Designing a minibinder against the UPF0311 protein HNR25_004484

The target is HNR25_004484, a UPF0311 protein from Actinomycetes, and the sequence used here may be a single domain of it.

Target sequence: MPLTLEYAFTVTVELGEPREVGTTYAGFRRVIPIAGGTVDGPALTGEVLPGGADWNLVRPDGAVHVWARYEIRSADGAVITVVNEGLADPAGPPGGGAARACPTHPVFEVPEGGPTWLNTAFFAGRLSLPTEPGDPVAVDVHRILAQ

The site combines strand residues of the target, including L15, F28, R30, I32, V58 and V64, with proline-rich loops around P60, from D89 to R100 and from L129 to D135.

The 63-residue starting binder: KRYKVKIKVDDEEYEVELNESQYYWFERGYLFFGAFNGPKKDSEQAKLAKLLYKHQEEQLEKR

Modelled complex:
């Protein structure tokens, strides 16, 4: 049986002004604050809490590594930690992370009493850039099913 | 530090000023992430980002 994807929810992430570190031994580093946003979908609703960031890196080979850590609050009040890692290569082969979107792998840590199914499900994300500069970034989260 | 560059959009030439992050991306042709990260909607930086994005799309269409 092939893997299948089941759409779960979309996280809309509002970004703040980047803190530019610049060129380091790892590549070109920026830290992009997360200022808020929304969670909406059939499996989860809620909001993005401010205070996290994307420790964004352009690697020496030109690939863009997304590594974001932040919290969301589900509609029932649980505070959930998210780590979302992705890779885009605007100059790379077709079908990978490219000009407007890239694949990600979000991981959730949910407290007792919250939507704990997120702790044991495995996810793929599609991160998409806004059409209009200054609009939020979107992450369409899908559960990966082995059966 | 700021960098002055010339770009073409819809057959019109513009001279724009880029900050270090924007210039870094402009030099490499990867304006999308540099242009979209952080600027407030309807700000002067968002307008610049839109112009650079349009330029890059037009350059890609020539391929």

All structures are predicted, and every verdict on binding is computed from them rather than measured. Each round makes one or more mutations in the running best and compares the result with it. At first the running best is the starting design, which has no reliable placement on the target.

Round 1. Problem: What does Y to L at position 53, in the binder's second helix, do to binding? Solution: The mutation is predicted to be neutral, and the starting design stays. Leucine keeps a hydrophobic side chain without the ring or hydroxyl, but neither version docks convincingly, so there are no dependable contacts to compare.

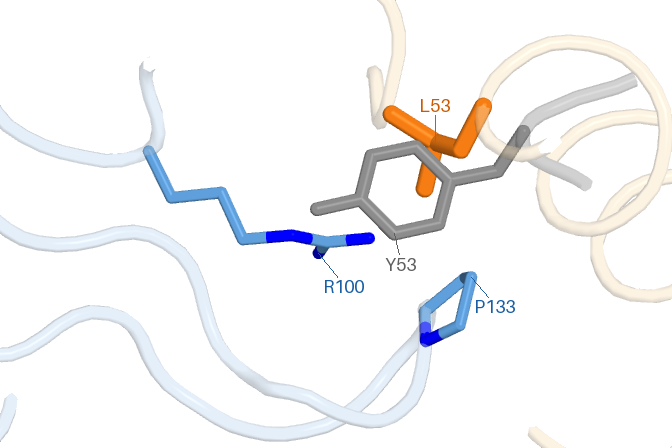
Y to L at position 53 with target R100 and P133; close-ups show the old side chain in gray, the new one in orange and target residues in blue. The close-ups each come from a single predicted structure, whose polar contacts are dashed; the text follows the consensus of the predictions, so the two can differ.

Round 2. Problem: How does the binder fare with F to M at loop position 36? Solution: Predicted binding is essentially unchanged, and the mutation is set aside. Exchanging a rigid ring for a flexible nonpolar chain leaves the binder's placement unresolved.

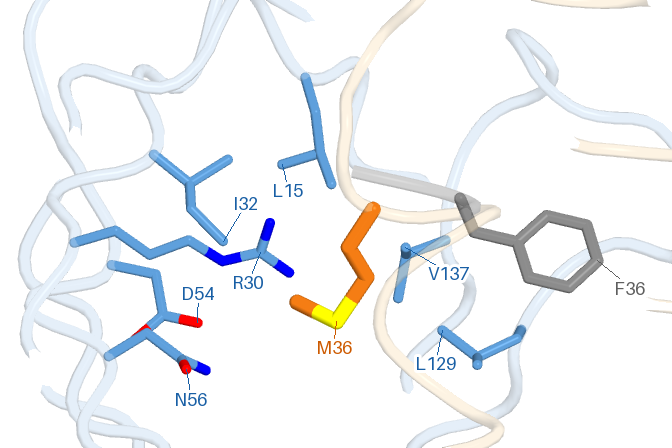
F to M at position 36, with target residues including R30, I32 and L129.

Round 3. Problem: What follows from F to Y at position 32, in the same loop? Solution: This is predicted to be neutral and is not kept. The tyrosine lies against target R100, as aromatic rings often do with arginine, but that contact brings no overall advantage.

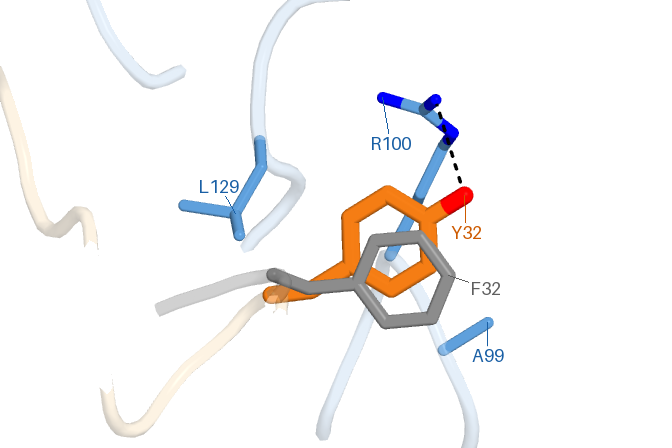
F to Y at position 32, with target A99, R100 and L129.

Round 4. Problem: What comes of Y to V at position 24, in the first helix, with G to Q at loop position 38? Solution: The pair is predicted to bind about as well as the start, which remains the running best. Binder V24 touches target F28, and binder Q38 meets target L15 and G134. Again, contacts appear without a predicted gain.

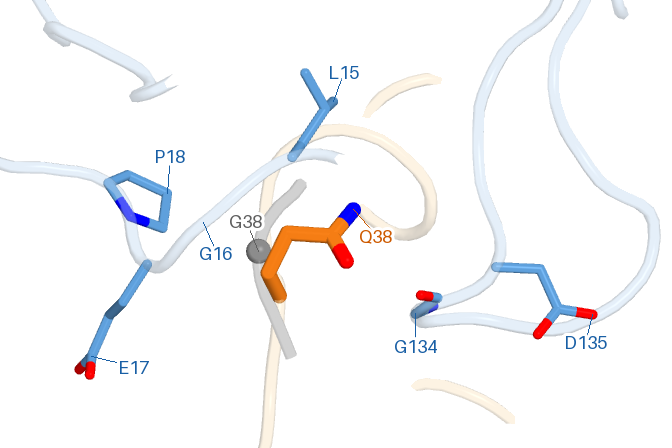
G to Q at position 38, with target L15 through P18, G134 and D135.

Round 5. Problem: How do three loop mutations act together, Y to H at position 30, F to E at position 36 and K to I at position 41? Solution: They are predicted to diminish binding and are discarded. The loop loses a hydrophobic ring and becomes more negative, but with no trustworthy pose on either side, contacts cannot explain the decline.

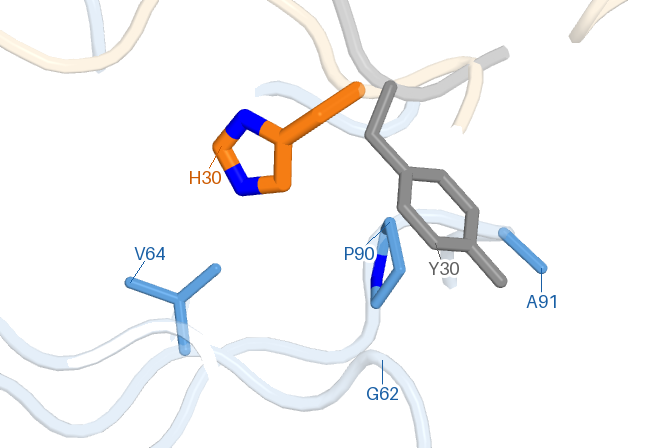
Y to H at position 30, with target G62, V64, P90 and A91.

Round 6. Problem: What about F to K at loop position 36, with A to G at position 46 and Y to K at position 53 in the second helix? Solution: This variant is predicted to bind worse and is dropped. Two aromatic rings give way to positive charges, and glycine tends to loosen a helix. Any of these could matter, but the docking stays too uncertain to tell.

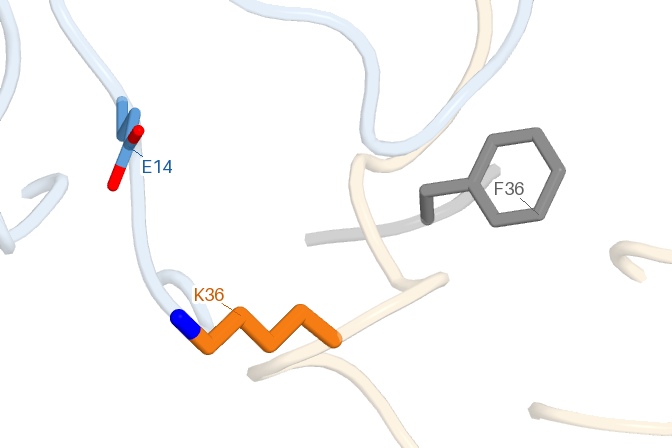
F to K at position 36, with target E14 and the old binder overlaid on the new pose.

Round 7. Problem: Does binding respond to N to K at position 19 and G to S at position 38, both in loops? Solution: The pair is predicted to be neutral, so the start stays in place. Neither polar substitution gives the binder a settled position.

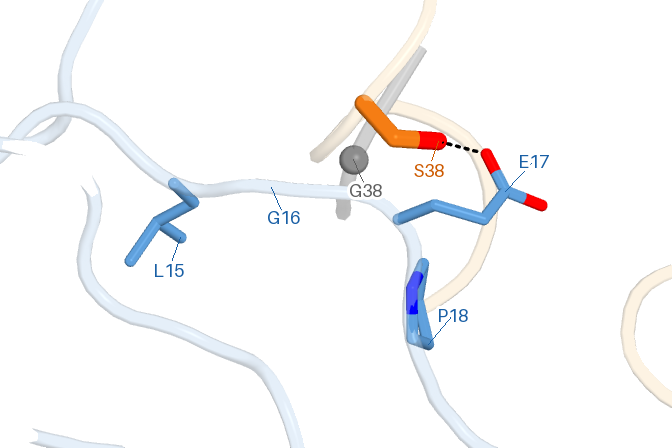
G to S at position 38, with target L15, G16, E17 and P18.

Round 8. Problem: What is the effect of N to L at loop position 37? Solution: It is predicted to boost binding greatly, and this design becomes the running best. The binder now docks in a defined way, with its L37 nestled against target L15, I32 and L129 and its backbone hydrogen-bonded to target R30. Leucine is close to asparagine in size but has no polar amide, so it probably suits this hydrophobic patch and anchors the loop.

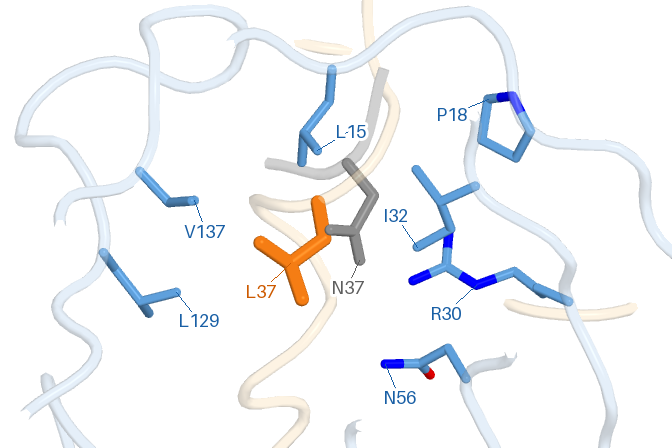
N to L at position 37, with target residues including L15, R30, I32 and L129.

Round 9. Problem: How does F to R at loop position 33 compare? Solution: It is predicted to be neutral and is not adopted. Binder F33 rests against target A88, A99, A101, C102, L127 and L129. In a shifted pose, the arginine touches target L129 and R100 and hydrogen-bonds to the backbone of target T131. The new bond may offset both the lost packing and the nearby like charge of target R100.

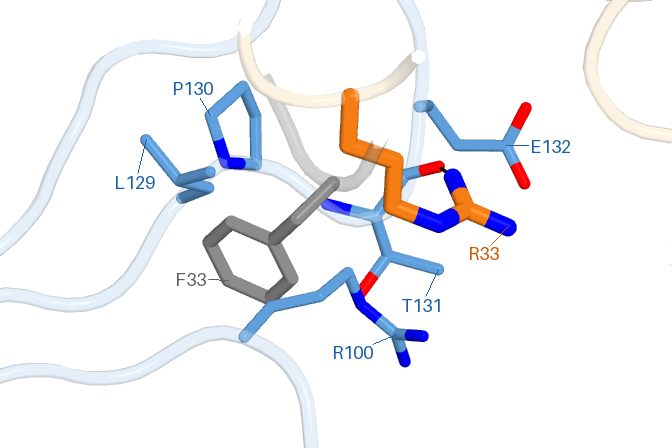
F to R at position 33, with target R100 and L129 through E132 and the old binder overlaid on the new pose.

Round 10. Problem: What results from S to V at position 21, in the first helix, with F to M at loop position 36? Solution: Little change in binding is predicted, and the running best stands. Valine still touches target E20 and F28 but cannot make serine's hydrogen bond to that glutamate. Methionine keeps the ring's contacts with target L129 and P133 and gives up P130 and E132. A new backbone bond between binder P39 and target G134 may compensate.

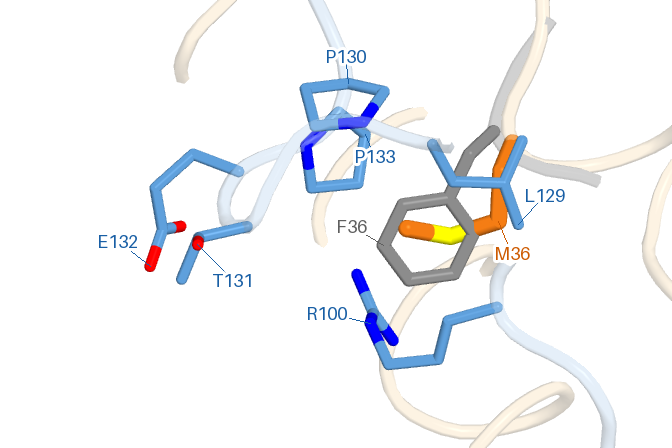
F to M at position 36, with target R100 and L129 through P133.

Round 11. Problem: How does the second helix take A to L at position 49? Solution: The mutation is predicted to be deleterious and is left behind. Both side chains touch target P133, so the extra bulk finds no new partner. Elsewhere, binder Y30 loses its hydrogen bond to the backbone of target P60, and binder L31 leaves target A98. The larger residue may nudge the binder out of a close fit.

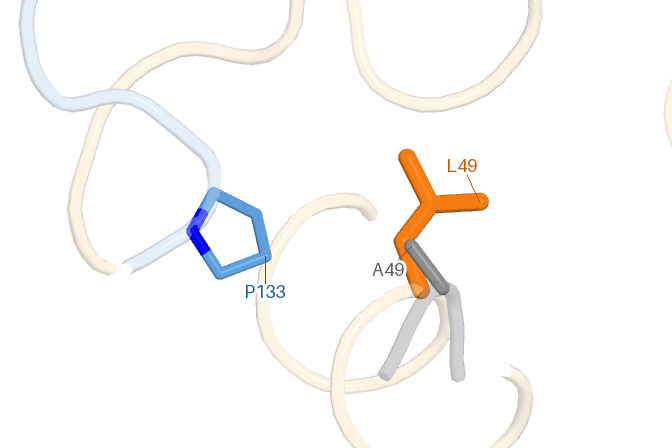
A to L at position 49, with target P133.

Round 12. Problem: What happens with F to Q at loop position 36? Solution: The design is predicted to bind worse, so phenylalanine stays. The ring lies along target L129, P130, E132 and P133, whereas glutamine finds no lasting partner. The pose moves, and a new salt bridge from binder E57 to target R100 does not make up the difference. In this pose, the largely nonpolar surface seems to prefer a nonpolar side chain.

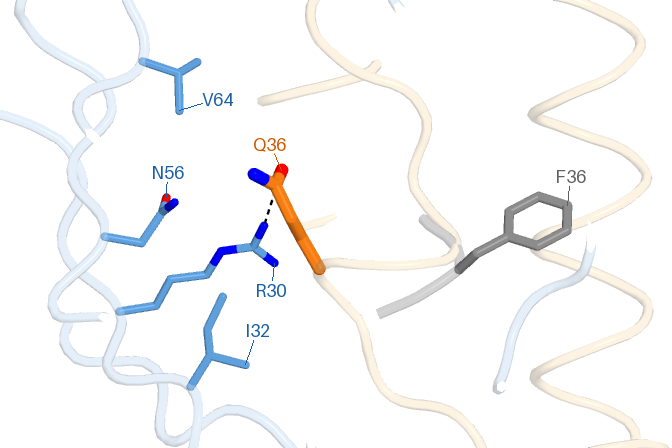
F to Q at position 36, with target R30, I32, N56 and V64 and the old binder overlaid on the new pose.

Round 13. Problem: What does G to Q at loop position 34 bring? Solution: It is predicted to diminish binding, and glycine is retained. Glutamine preserves the backbone bond to target R30, adds hydrogen bonds to target R30 and N56, and touches target V58. However, binder W25 loses target V58, and binder E20 loses target F28. A side chain here may crowd the first helix away, costing more than the new bonds return.

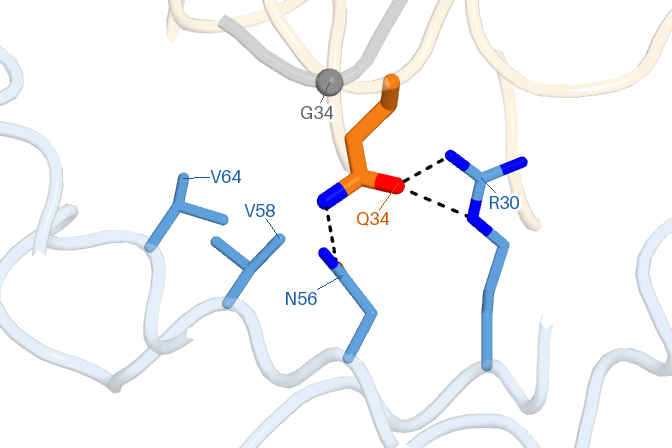
G to Q at position 34, with target R30, N56, V58 and V64.

Round 14. Problem: How do three mutations in the first helix combine, S to V at position 21, W to F at position 25 and R to H at position 28? Solution: The set is predicted to be deleterious and is not carried forward. Binder V21 reaches target V58 but lacks the hydrogen bond to target E20. Binder F25 keeps target V58 and trades R30 for V64, while position 28 has no stable contact in either form. Binder Y24 also comes off target F28. No single mutation can be blamed.

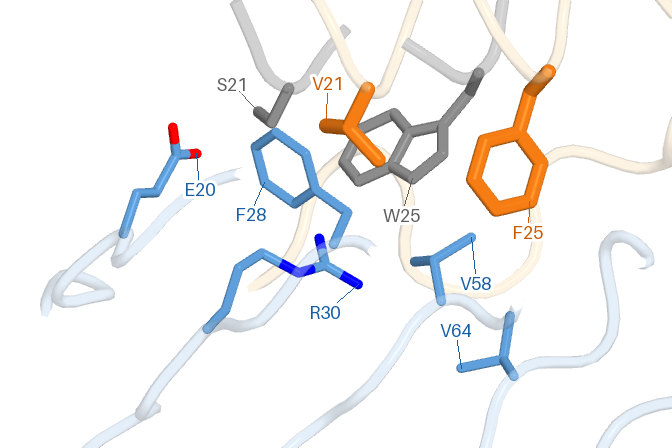
S to V at position 21 and W to F at position 25, with target E20, F28, R30, V58 and V64.

Round 15. Problem: What is the outcome of R to H at position 28, in the first helix, with L to N at loop position 31? Solution: The pair is predicted to be beneficial and gives the new running best. Histidine settles against target P60, where arginine had no regular partner. Asparagine leaves leucine's contacts with target A98 and A99, touches target P90, and hydrogen-bonds to the backbone of target G62 and A88. A compact ring suits proline and an amide suits exposed backbone, so either mutation or both may contribute.

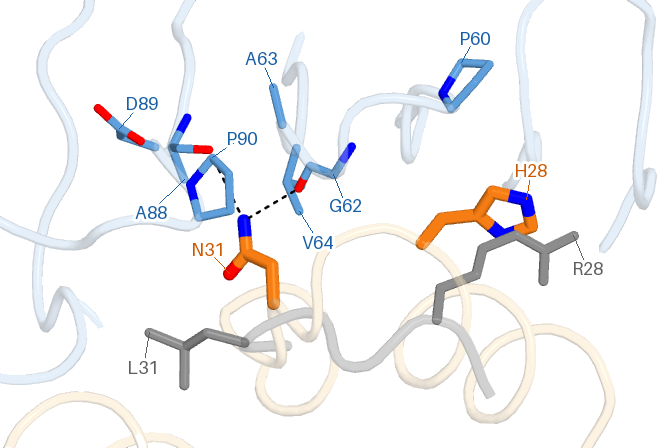
L to N at position 31 and R to H at position 28, with target residues including P60, G62, A88 and P90.

Round 16. Problem: What follows from S to V at position 21, in the first helix, with P to V at loop position 39? Solution: This design is predicted to bind worse and is set aside. Binder V39 rests on target P133, which proline only grazed. Binder V21 keeps target F28 but forfeits the bond to target E20, and binder Y24 slips off target G27 and F28. A looser first helix is a plausible cause, although a different pair containing V21 was predicted to be neutral in round 10.

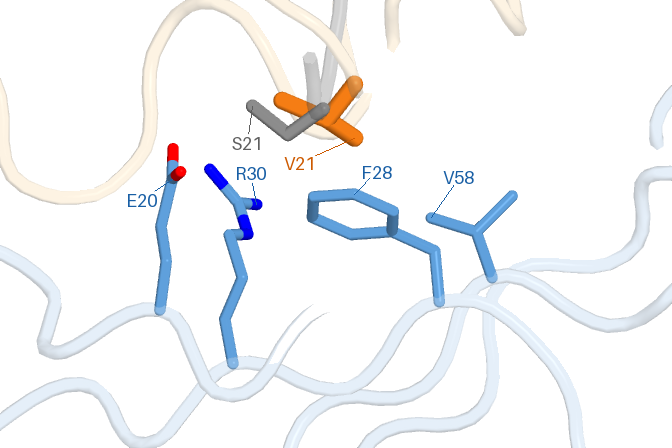
S to V at position 21, with target E20, F28, R30 and V58.

Round 17. Problem: How does the binder fare with W to F at position 25, in the first helix, plus Y to A at position 30 and P to V at position 39 in the loop? Solution: Together they are predicted to boost binding, and all three enter the running best. Binder F25 adds target V64 to tryptophan's partners, R30 and V58. Alanine sits against target G62, where tyrosine no longer had a firm contact, and valine meets target P133. The pose shifts: binder G29 forms a backbone bond with target A91, and binder N31 switches its hydrogen bonding to the backbone of target A99. Smaller side chains at 25 and 30 may allow a closer fit, but F25 and V39 each appeared in a variant predicted to bind worse, so the gain belongs to the combination.

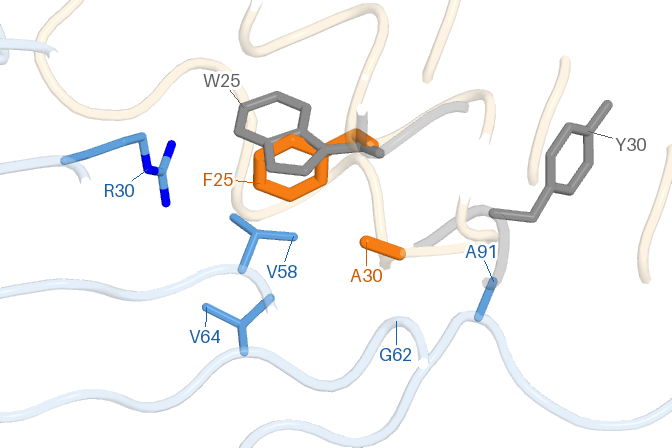
W to F at position 25 and Y to A at position 30, with target R30, V58, G62, V64 and A91.

Round 18. Problem: What comes of Y to L at position 24 with H to V at position 28, both in the first helix? Solution: The pair is predicted to diminish binding sharply and is discarded. Tyrosine spans target G27, F28 and V58, while leucine reaches only F28. Valine loses histidine's contact with target P60, and the bonds to the backbone of target A91 and A99 also disappear. The two rings probably help seat the helix and adjoining loop, though their shares cannot be separated.

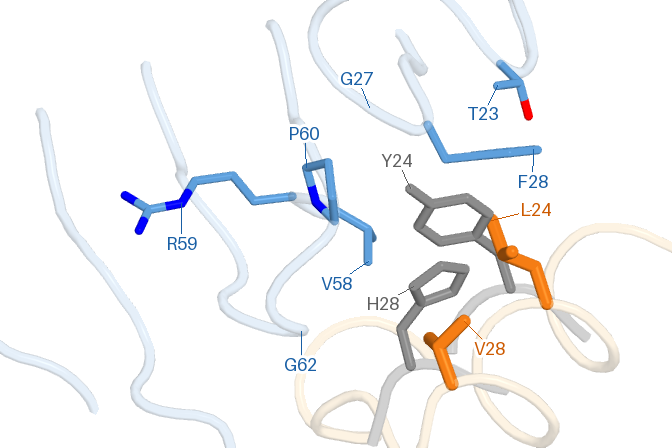
Y to L at position 24 and H to V at position 28, with target residues including G27, F28, V58 and P60.

Round 19. Problem: What does F to M at loop position 36 do in the present running best? Solution: Here it is predicted to be deleterious, and phenylalanine stays. Binder F36 now has no persistent target contact, while methionine touches target L129 and P133. Yet binder F25 loses target V64, and the bonds to the backbone of target A91 and A99 break. Phenylalanine may be supporting this pose's loop shape, which would explain why methionine was tolerated in earlier settings.

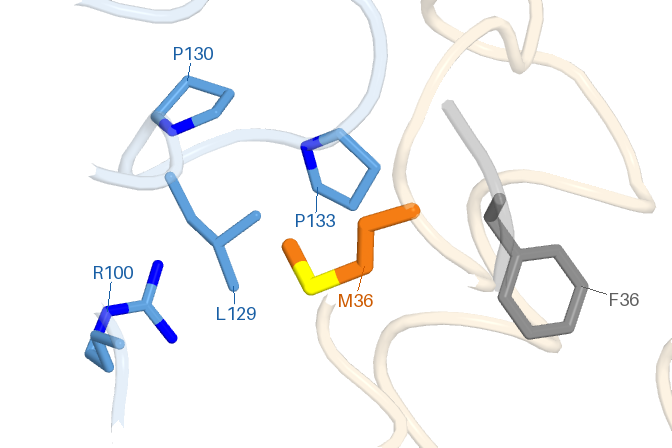
F to M at position 36, with target R100, L129, P130 and P133.

The overall best is the design from round 17, which has a confidently modelled interface and is predicted to bind far better than the start. It carries the mutations from rounds 8, 15 and 17, giving the binder F25, H28, A30, N31, L37 and V39.

Its sequence: KRYKVKIKVDDEEYEVELNESQYYFFEHGANFFGAFLGVKKDSEQAKLAKLLYKHQEEQLEKR

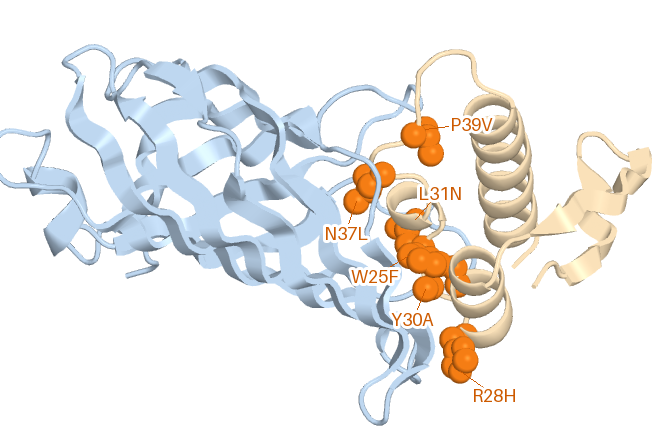
The whole final complex, with the target in pale blue, the binder in pale orange and the side chains that differ from the start as orange spheres.

The predictions most clearly favor a hydrophobic anchor at binder position 37, where leucine ends up against target L15, I32 and P130. With support only from combined mutations, they also favor rings along the binder's first helix: Y24 on target G27, F28 and V58, F25 on target R30, V58 and V64, and H28 on target P60. Beside them, binder S21 supplies a hydroxyl for target E20.

In the binder's loop, the favored pattern is small residues at 30 and 34, an amide at 31 for the target's backbone, and phenylalanine at 36. Binder F33 covers target A98, A99, R100 and L129, though arginine was tolerated there in an earlier pose. Target P133 is surrounded by binder V39, A46, A49, K50 and Y53, with alanine preferred to leucine at 49. Binder K41, K50 and E57 form modelled salt bridges with target D135, E132 and R100, respectively, although none is tested alone.

The predictions argue against adding bulk at binder positions 34 and 49, placing glutamine at 36, and removing the rings at 24 and 28 together. They favor a new contact chiefly when the rest of the interface stays well seated.